Nanobody variants against an Acinetobacter DUF3077 domain-containing protein

Target, a DUF3077 domain-containing protein from Acinetobacter: MPNQINKTAANHLEDAQVYLESLESVLLRLYTSYDQCDLSDDKAKAMLSVCEVLANGALEDIESASVKTKLYISAYIDLANGIVVTIDELSDFNLAKGHTAAAIHGLFLVAGQLKESLETAVYAVMKGGAA

Starting nanobody, numbered sequentially along the chain: QLQLVESGGGLVQAGGSLRLSCTASGFSKRMGWFRQGPGKEREFVASITVRVGYTYYADSVKGRFTISRDNAKNTLYLQMNSLKSEDTAVYYCAASLSFVRYNLAYYGYWGKGTRVTVSS

Predicted structure:
């Protein structure tokens, strides 16, 4: 786990974006497989485990960036944490139950939104860090 | 609500070992240990996720301390080896409904603490 002092806040945020892009891809594939009824419970739980690792990676990088910048990026931390919490809760569900596909699709959209929003934070950190 | 009770603190000589325990009375997503030394602010020591058991350690304790959990007993442990005088502190068990690793602002539930004194 990258816990190194040398990594800049911008590098952390950019790495979080990579985690979120990967998470988007896995969530979309999970959603389409679920929508097509082409998904066993075991396979879905395995794919959710990958999603959890990716979401945690993003959260951890955003958290590390927050410590380095003294900028208030708690909204990004809160949203990333929300993604992780939701994935964790879905891992305990019977995935055959009604609204799981909608929740997965929602996570895909939110992960994409967070990824895009972090670009603003990267820009702010690079300009704010010079001041 | 979630209640946390620490135990296992005491006096130990430098180089010695001590094991702290914390019994939890409810559900959380991550549990951790923080400590506050004389004249210092409360600082992060280690944390662990409740469901899967992913761990994270402060640099100052890596390799010497081990955090673990017994899910059946809902009990958190901190094994402290190779203790140094700098480890002297009140140790707090903490719990969070979030997955944030070490920022104490995200830990909403705290025990009363257990004192650890490391003598030379």
């Amino acid at each position: 786990m990258p816990n190194q002092i040398n990594k800049t806040a911008a590098n952390h945020l950019e790495d979080a974006q990579v985690y979120l892009e990967s998470l988007e891809s896995v969530l979309l594939r999970l959603y389409t497989s679920y929508d097509q009824c082409d998904l066993s419970d075991d396979k879905a739980k395995a794919m959710l485990s990958v999603c959890e690792v990716l979401a945690n990676g993003a959260l951890e990088d955003i958290e590390s960036a927050s410590v380095k910048t003294k900028l208030y990026i708690s909204a990004y931390i809160d949203l990333a944490n929300g993604i992780v919490v939701t994935i964790d809760e879905l891992s305990d569900f019977n995935l055959a139950k009604g609204h799981t596909a909608a929740a997965i699709h929602g996570l895909f959209l939110v992960a994409g939104q967070l990824k895009e929003s972090l670009e603003t934070a990267v820009y702010a950190v690079m300009k704010g860090g010079a001041a | 609500q979630l209640q946390l009770v620490e135990s296992g603190g005491g006096l130990v000589q430098a180089g010695g070992s001590l094991r702290l325990s914390c019994t939890a009375s409810g559900f959380s997503k991550r549990m951790g240990w923080f400590r506050q030394g004389p004249g210092k602010e409360r600082e992060f020591v280690a944390s662990i996720t409740v469901r899967v058991g992913y761990t994270y350690y402060a640099d100052s304790v890596k390799g010497r301390f081990t955090i673990s959990r017994d899910n059946a007993k809902n009990t958190l442990y901190l094994q402290m080896n190779s203790l140094k005088s700098e480890d002297t502190a009140v140790y707090y068990c903490a719990a969070s409904l979030s997955f944030v690793r070490y920022n104490l602002a995200y830990y909403g539930y705290w025990g009363k603490g257990t004192r650890v004194t490391v003598s030379s």

All structures and outcomes here were computed, and none was measured.

Step 1. F99V replaced binder Phe99, which lay against target Val84, Val85 and Asp88 and hydrogen-bonded through its backbone to Asn81. The modelled interaction became much weaker, so the starting sequence remained the working design. The variant could not be placed reliably on the target. Short, branched valine probably could not cover the same surface as the ring.

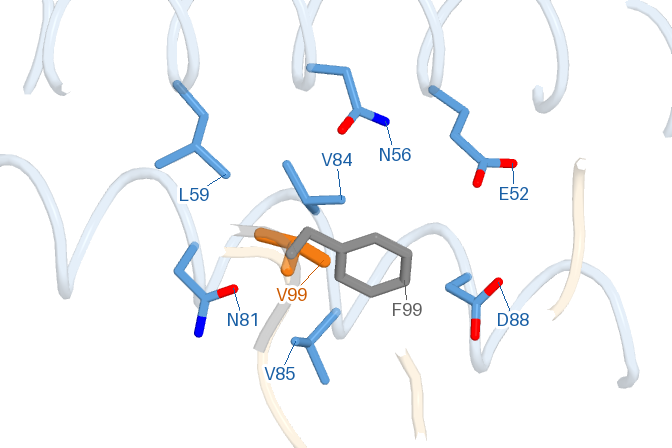
F99V laid onto the earlier pose near target Asn81, Val84, Val85 and Asp88, with the old side chain gray, the new one orange and target residues blue. Here and below, any dashes link polar atoms that lie close in one sampled model; only those that persist from model to model count as bonds in the text.

Step 2. Y102F removed the hydroxyl from binder Tyr102, which rested on target Glu63 and Val67 and made a backbone hydrogen bond to Glu63. Predicted affinity was much higher, and this became the working design. Phe102 made the same contacts, so these do not explain the gain. The hydroxyl may have been costly to bury without a partner.

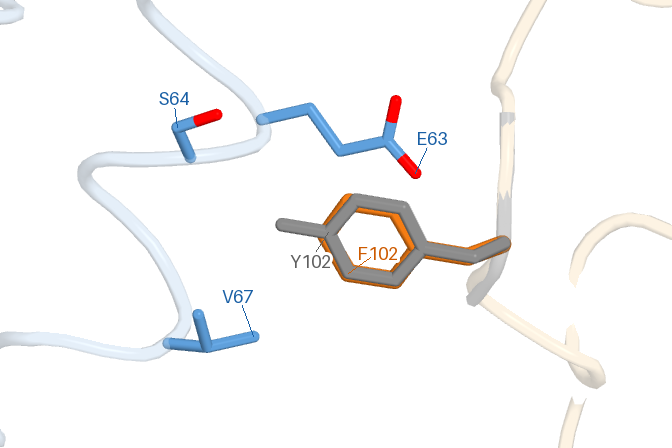
Y102F beside target Glu63, Ser64 and Val67.

Step 3. F99I put isoleucine in place of the binder ring covering target Val84, Val85 and Asp88. Predicted affinity fell sharply, and the edit was dropped. No dependable pose emerged, which suggested that hydrophobicity was insufficient here without the reach or flat shape of phenylalanine.

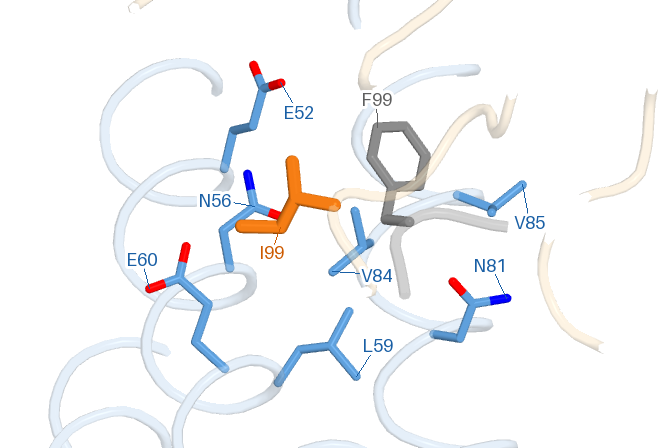
F99I near target Asn81, Val84 and Val85.

Step 4. N103L changed binder Asn103, whose backbone hydrogen-bonded to target Glu63. The modelled interaction grew stronger, and the edit joined Y102F in the working design. Leu103 kept that bond and also pressed against Glu63, plausibly burying the nonpolar stem of the glutamate.

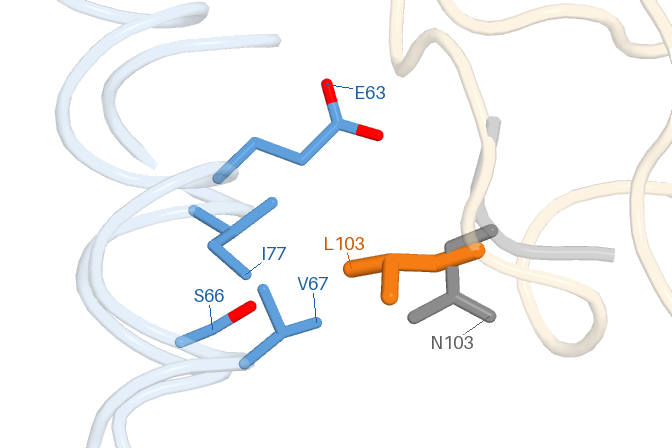
N103L with target Glu63, Ser66, Val67 and Ile77.

Step 5. F102V shortened binder Phe102, which sat on target Glu63 and Val67. The result was a much lower predicted affinity, so phenylalanine stayed. Val102 held its Glu63 contacts but seemed too short to reach Val67. A new salt bridge between binder Arg51 and target Asp92 did not compensate.

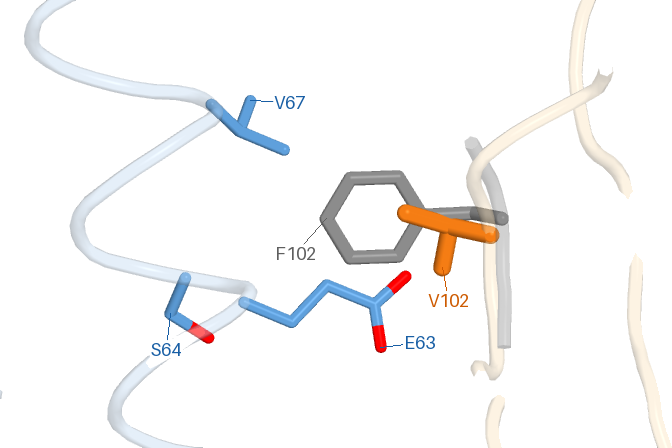
F102V beside target Glu63, Ser64 and Val67.

Step 6. S98K placed a long, positive side chain at binder Ser98, which only grazed target Asn81. The modelled interaction weakened greatly, and serine was retained. The variant had no trustworthy pose. Although the target surface is acidic, there may have been too little room here for lysine.

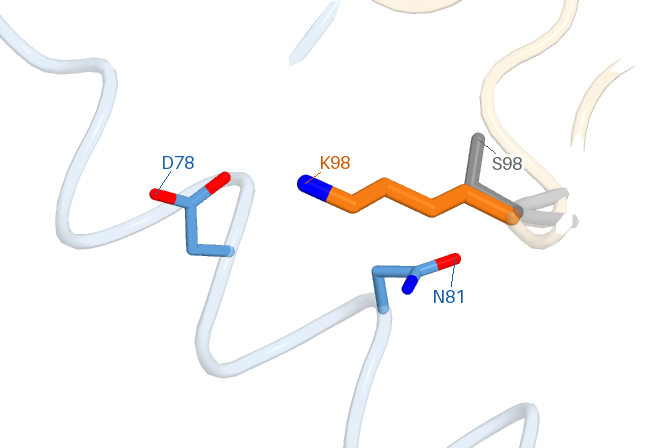
S98K near target Asp78 and Asn81.

Step 7. R101G removed the side chain of binder Arg101, which lay along target Glu60 and Glu63, formed a salt bridge with Glu63, and hydrogen-bonded to Ser64 and the Glu60 backbone. Predicted affinity was far lower, and the edit was discarded. Gly101 kept only its backbone bond to Glu63, and the pose shifted. Binder Arg30, Val52 and Tyr54 met target Asn56, Glu52 and Val53, respectively, while binder Leu103 lost its bond to target Glu63 and binder Tyr106 left target Ile77. Lost side-chain contacts and a more flexible loop probably both contributed.

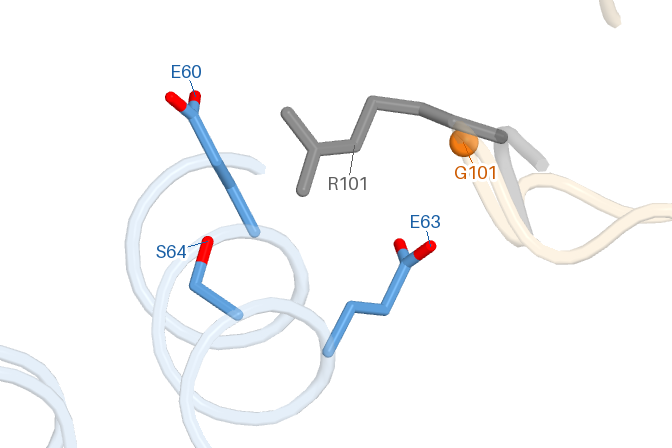
R101G with target Glu60, Glu63 and Ser64.

Step 8. V100Y enlarged binder Val100, which nestled against target Glu63. This made the modelled interaction much weaker, and the working design stood. The complex could not be modelled with confidence, possibly because the ring overfilled a space suited to valine.

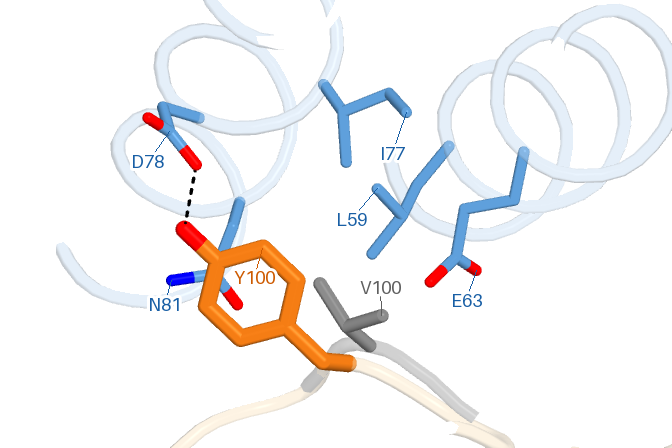
V100Y among target Leu59, Glu63, Ile77 and Asn81.

Step 9. F102K exchanged the binder ring on target Glu63 and Val67 for lysine. Predicted affinity dropped steeply, and the edit was not kept. No reliable placement was found. Any attraction to Glu63 was apparently a poor substitute for aromatic packing.

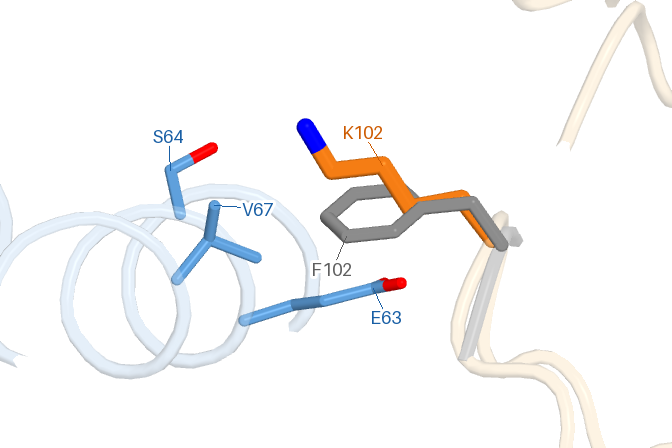
F102K beside target Glu63, Ser64 and Val67.

Step 10. F99P altered both the side chain and the backbone of binder Phe99, which covered target Val84, Val85 and Asp88 and bonded to Asn81. The modelled interaction was far weaker, so Phe99 remained. The pose was too uncertain to interpret. Proline lacks the aromatic surface and restricts the backbone, and either could have disrupted the fit.

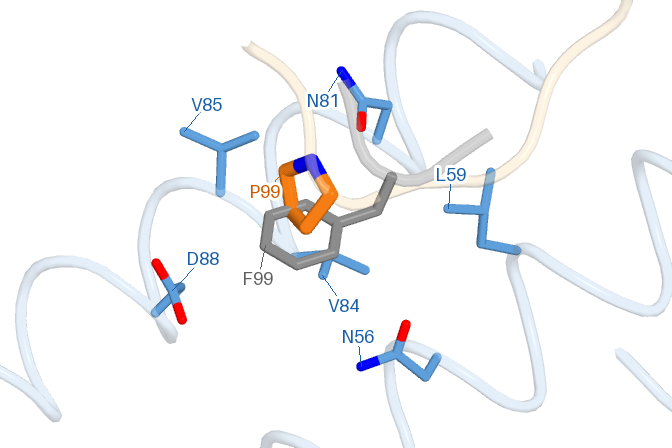
F99P laid onto the earlier pose near target Asn81, Val84, Val85 and Asp88.

Step 11. Y106H substituted a smaller ring for binder Tyr106, which leaned on target Ile77 and hydrogen-bonded to Asp78. Predicted affinity was lower, and tyrosine was kept. His106 merely brushed those two residues, probably lacking the length to engage either.

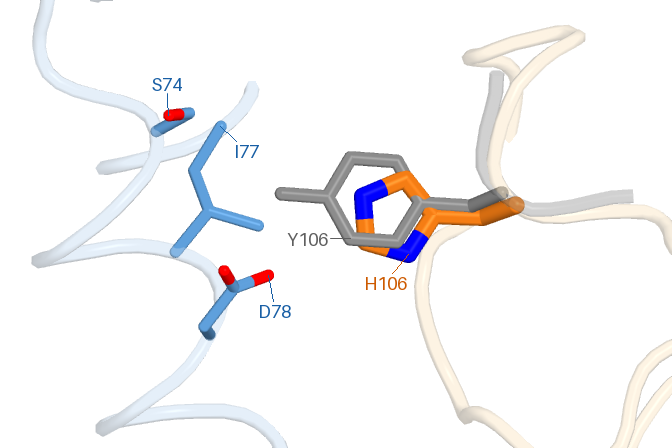
Y106H near target Ser74, Ile77 and Asp78.

Step 12. R101S shortened binder Arg101, which spanned target Glu60, Glu63 and Ser64. The modelled interaction got weaker, and the edit was set aside. Ser101 hydrogen-bonded to Glu63 through both backbone and side chain, but the salt bridge and its other contacts were gone. Binder Arg30 and Tyr54 gained contacts with target Asn56, and Tyr54 also bonded to target Glu60, while binder Leu103 lost its bond to Glu63. The hydroxyl bond may explain why serine cost less than glycine.

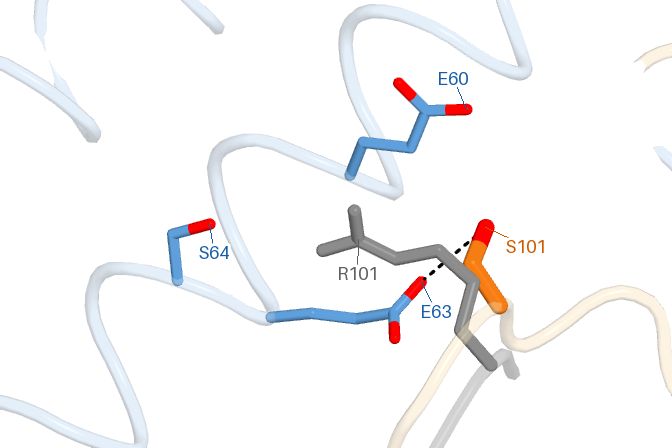
R101S with target Glu60, Glu63 and Ser64.

Step 13. K29R preserved the charge of binder Lys29, which formed salt bridges with target Asp88 and Glu89. Predicted affinity rose, and the edit entered the working design alongside Y102F and N103L. Arg29 kept the Glu89 bridge, gave up the one to Asp88 and settled against target Val85. The added packing from its broader side chain may have outweighed the lost bridge.

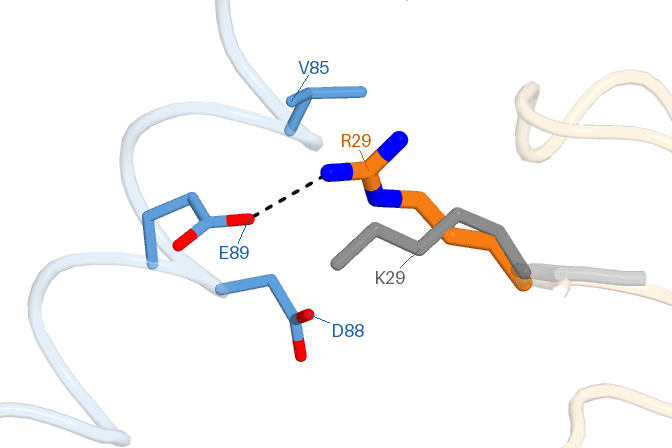
K29R near target Val85, Asp88 and Glu89.

Step 14. F102R put arginine where binder Phe102 rested on target Glu63 and Val67. A much weaker modelled interaction followed, leaving the working design unchanged. Arg102 retained only the backbone bond to Glu63. It formed no salt bridge, so the ring's packing was apparently lost with nothing in return.

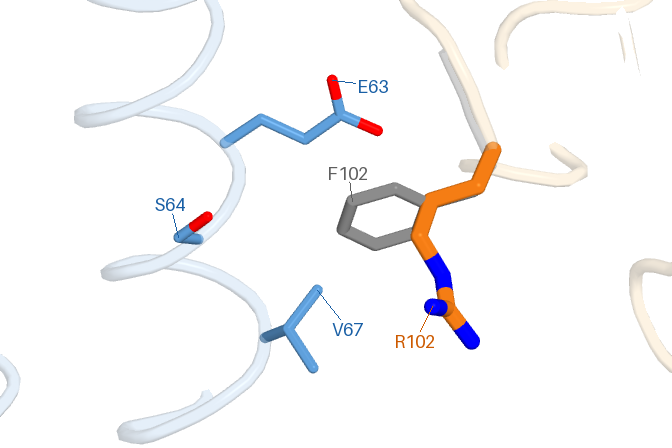
F102R beside target Glu63, Ser64 and Val67.

Step 15. S98L added hydrophobic bulk at binder Ser98, which scarcely reached target Asn81. Predicted affinity was much lower, and serine stayed. Leu98 made closer contact with Asn81, and binder Arg29 gained a salt bridge to target Asp88, so the contacts do not account for the loss. Taken with S98K, the result suggested that large residues here strain the loop.

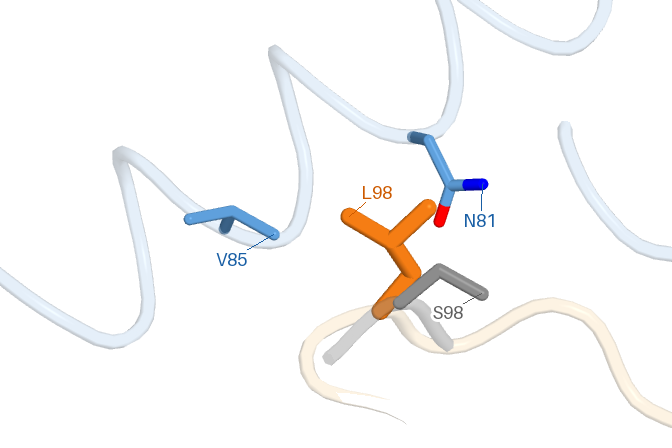
S98L near target Asn81 and Val85.

Step 16. F99R introduced a positive charge where binder Phe99 lay over target Val84, Val85 and Asp88. The modelled interaction weakened, and the edit was not carried forward. Arg99 kept the Asn81 bond and Val84 contact, formed salt bridges with target Glu52 and Asp88, and hydrogen-bonded to Asn56. Binder Arg51 traded its bridge to target Glu52 for one to Asp92, while binder Tyr54 engaged Glu52. Reach and charge probably let arginine fare better than valine, isoleucine or proline without fully replacing the ring's packing.

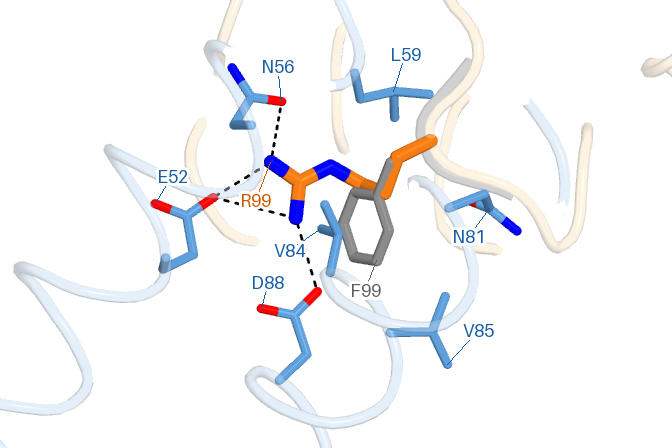
F99R among target Glu52, Asn56, Asn81, Val84, Val85 and Asp88.

Step 17. V100H brought a polar ring to binder Val100, which sat against target Glu63. Predicted affinity fell far below that of the working design, and valine was retained. As with tyrosine, no credible pose was obtained, consistent with too little space for a ring.

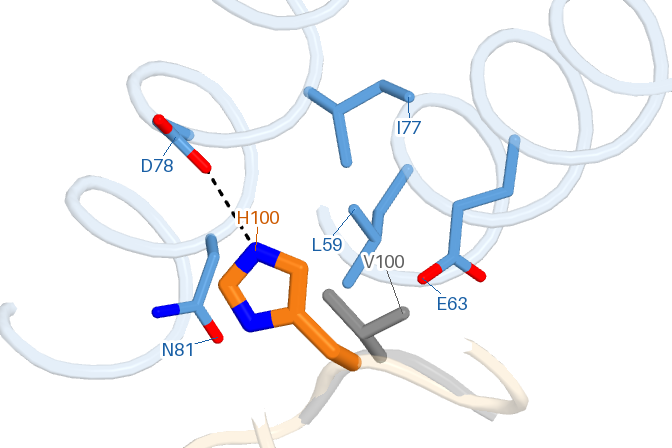
V100H among target Leu59, Glu63, Ile77 and Asn81.

Step 18. F102N swapped the binder ring on target Glu63 and Val67 for a small amide. The modelled interaction became much weaker, and the edit was dropped. The binding arrangement was unresolved, and asparagine was probably too short and polar to cover Val67.

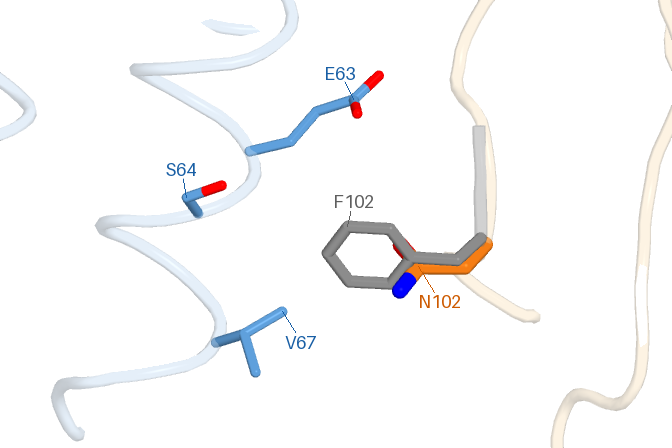
F102N beside target Glu63, Ser64 and Val67.

The best design was K29R+Y102F+N103L, with a confidently modelled interface and much higher predicted affinity than the start.

Final sequence: QLQLVESGGGLVQAGGSLRLSCTASGFSRRMGWFRQGPGKEREFVASITVRVGYTYYADSVKGRFTISRDNAKNTLYLQMNSLKSEDTAVYYCAASLSFVRFLLAYYGYWGKGTRVTVSS

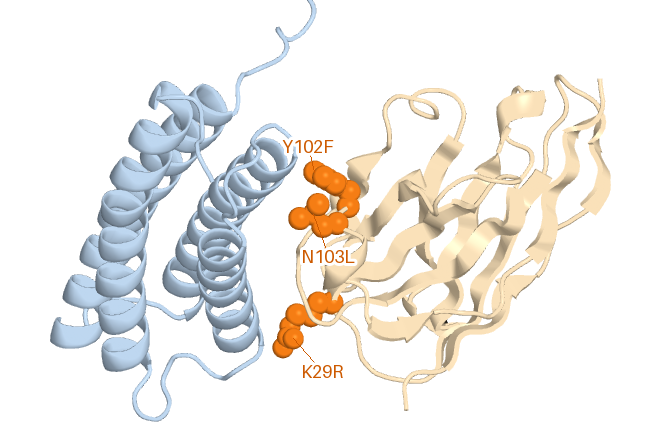
The whole final complex, with the target pale blue, the binder pale orange and the side chains changed by K29R+Y102F+N103L as orange spheres.

The predictions favored a binder that met this target's acidic helices with well-placed arginines and close nonpolar packing, mostly from the loop spanning binder positions 99 to 106. Phenylalanine was preferred at 99, over target Val84 and Val85, and at 102, over target Glu63 and Val67. Target Glu63 was also surrounded by the binder's compact Val100, long and positive Arg101, and hydrophobic Leu103. Binder Tyr106 had the reach and hydroxyl for target Ile77 and Asp78. Outside the loop, binder Arg29 paired with target Glu89 while resting on Val85, and binder Arg51, which was never varied, bridged target Glu52 and Asp88.

Within the binder, the predictions disfavored bulk at 98, aromatic rings at 100, smaller residues at 101 or 106, a ring hydroxyl at 102, and loss of either phenylalanine ring. Despite the acidic surface, positive charge added at 98, 99 or 102 lowered predicted affinity.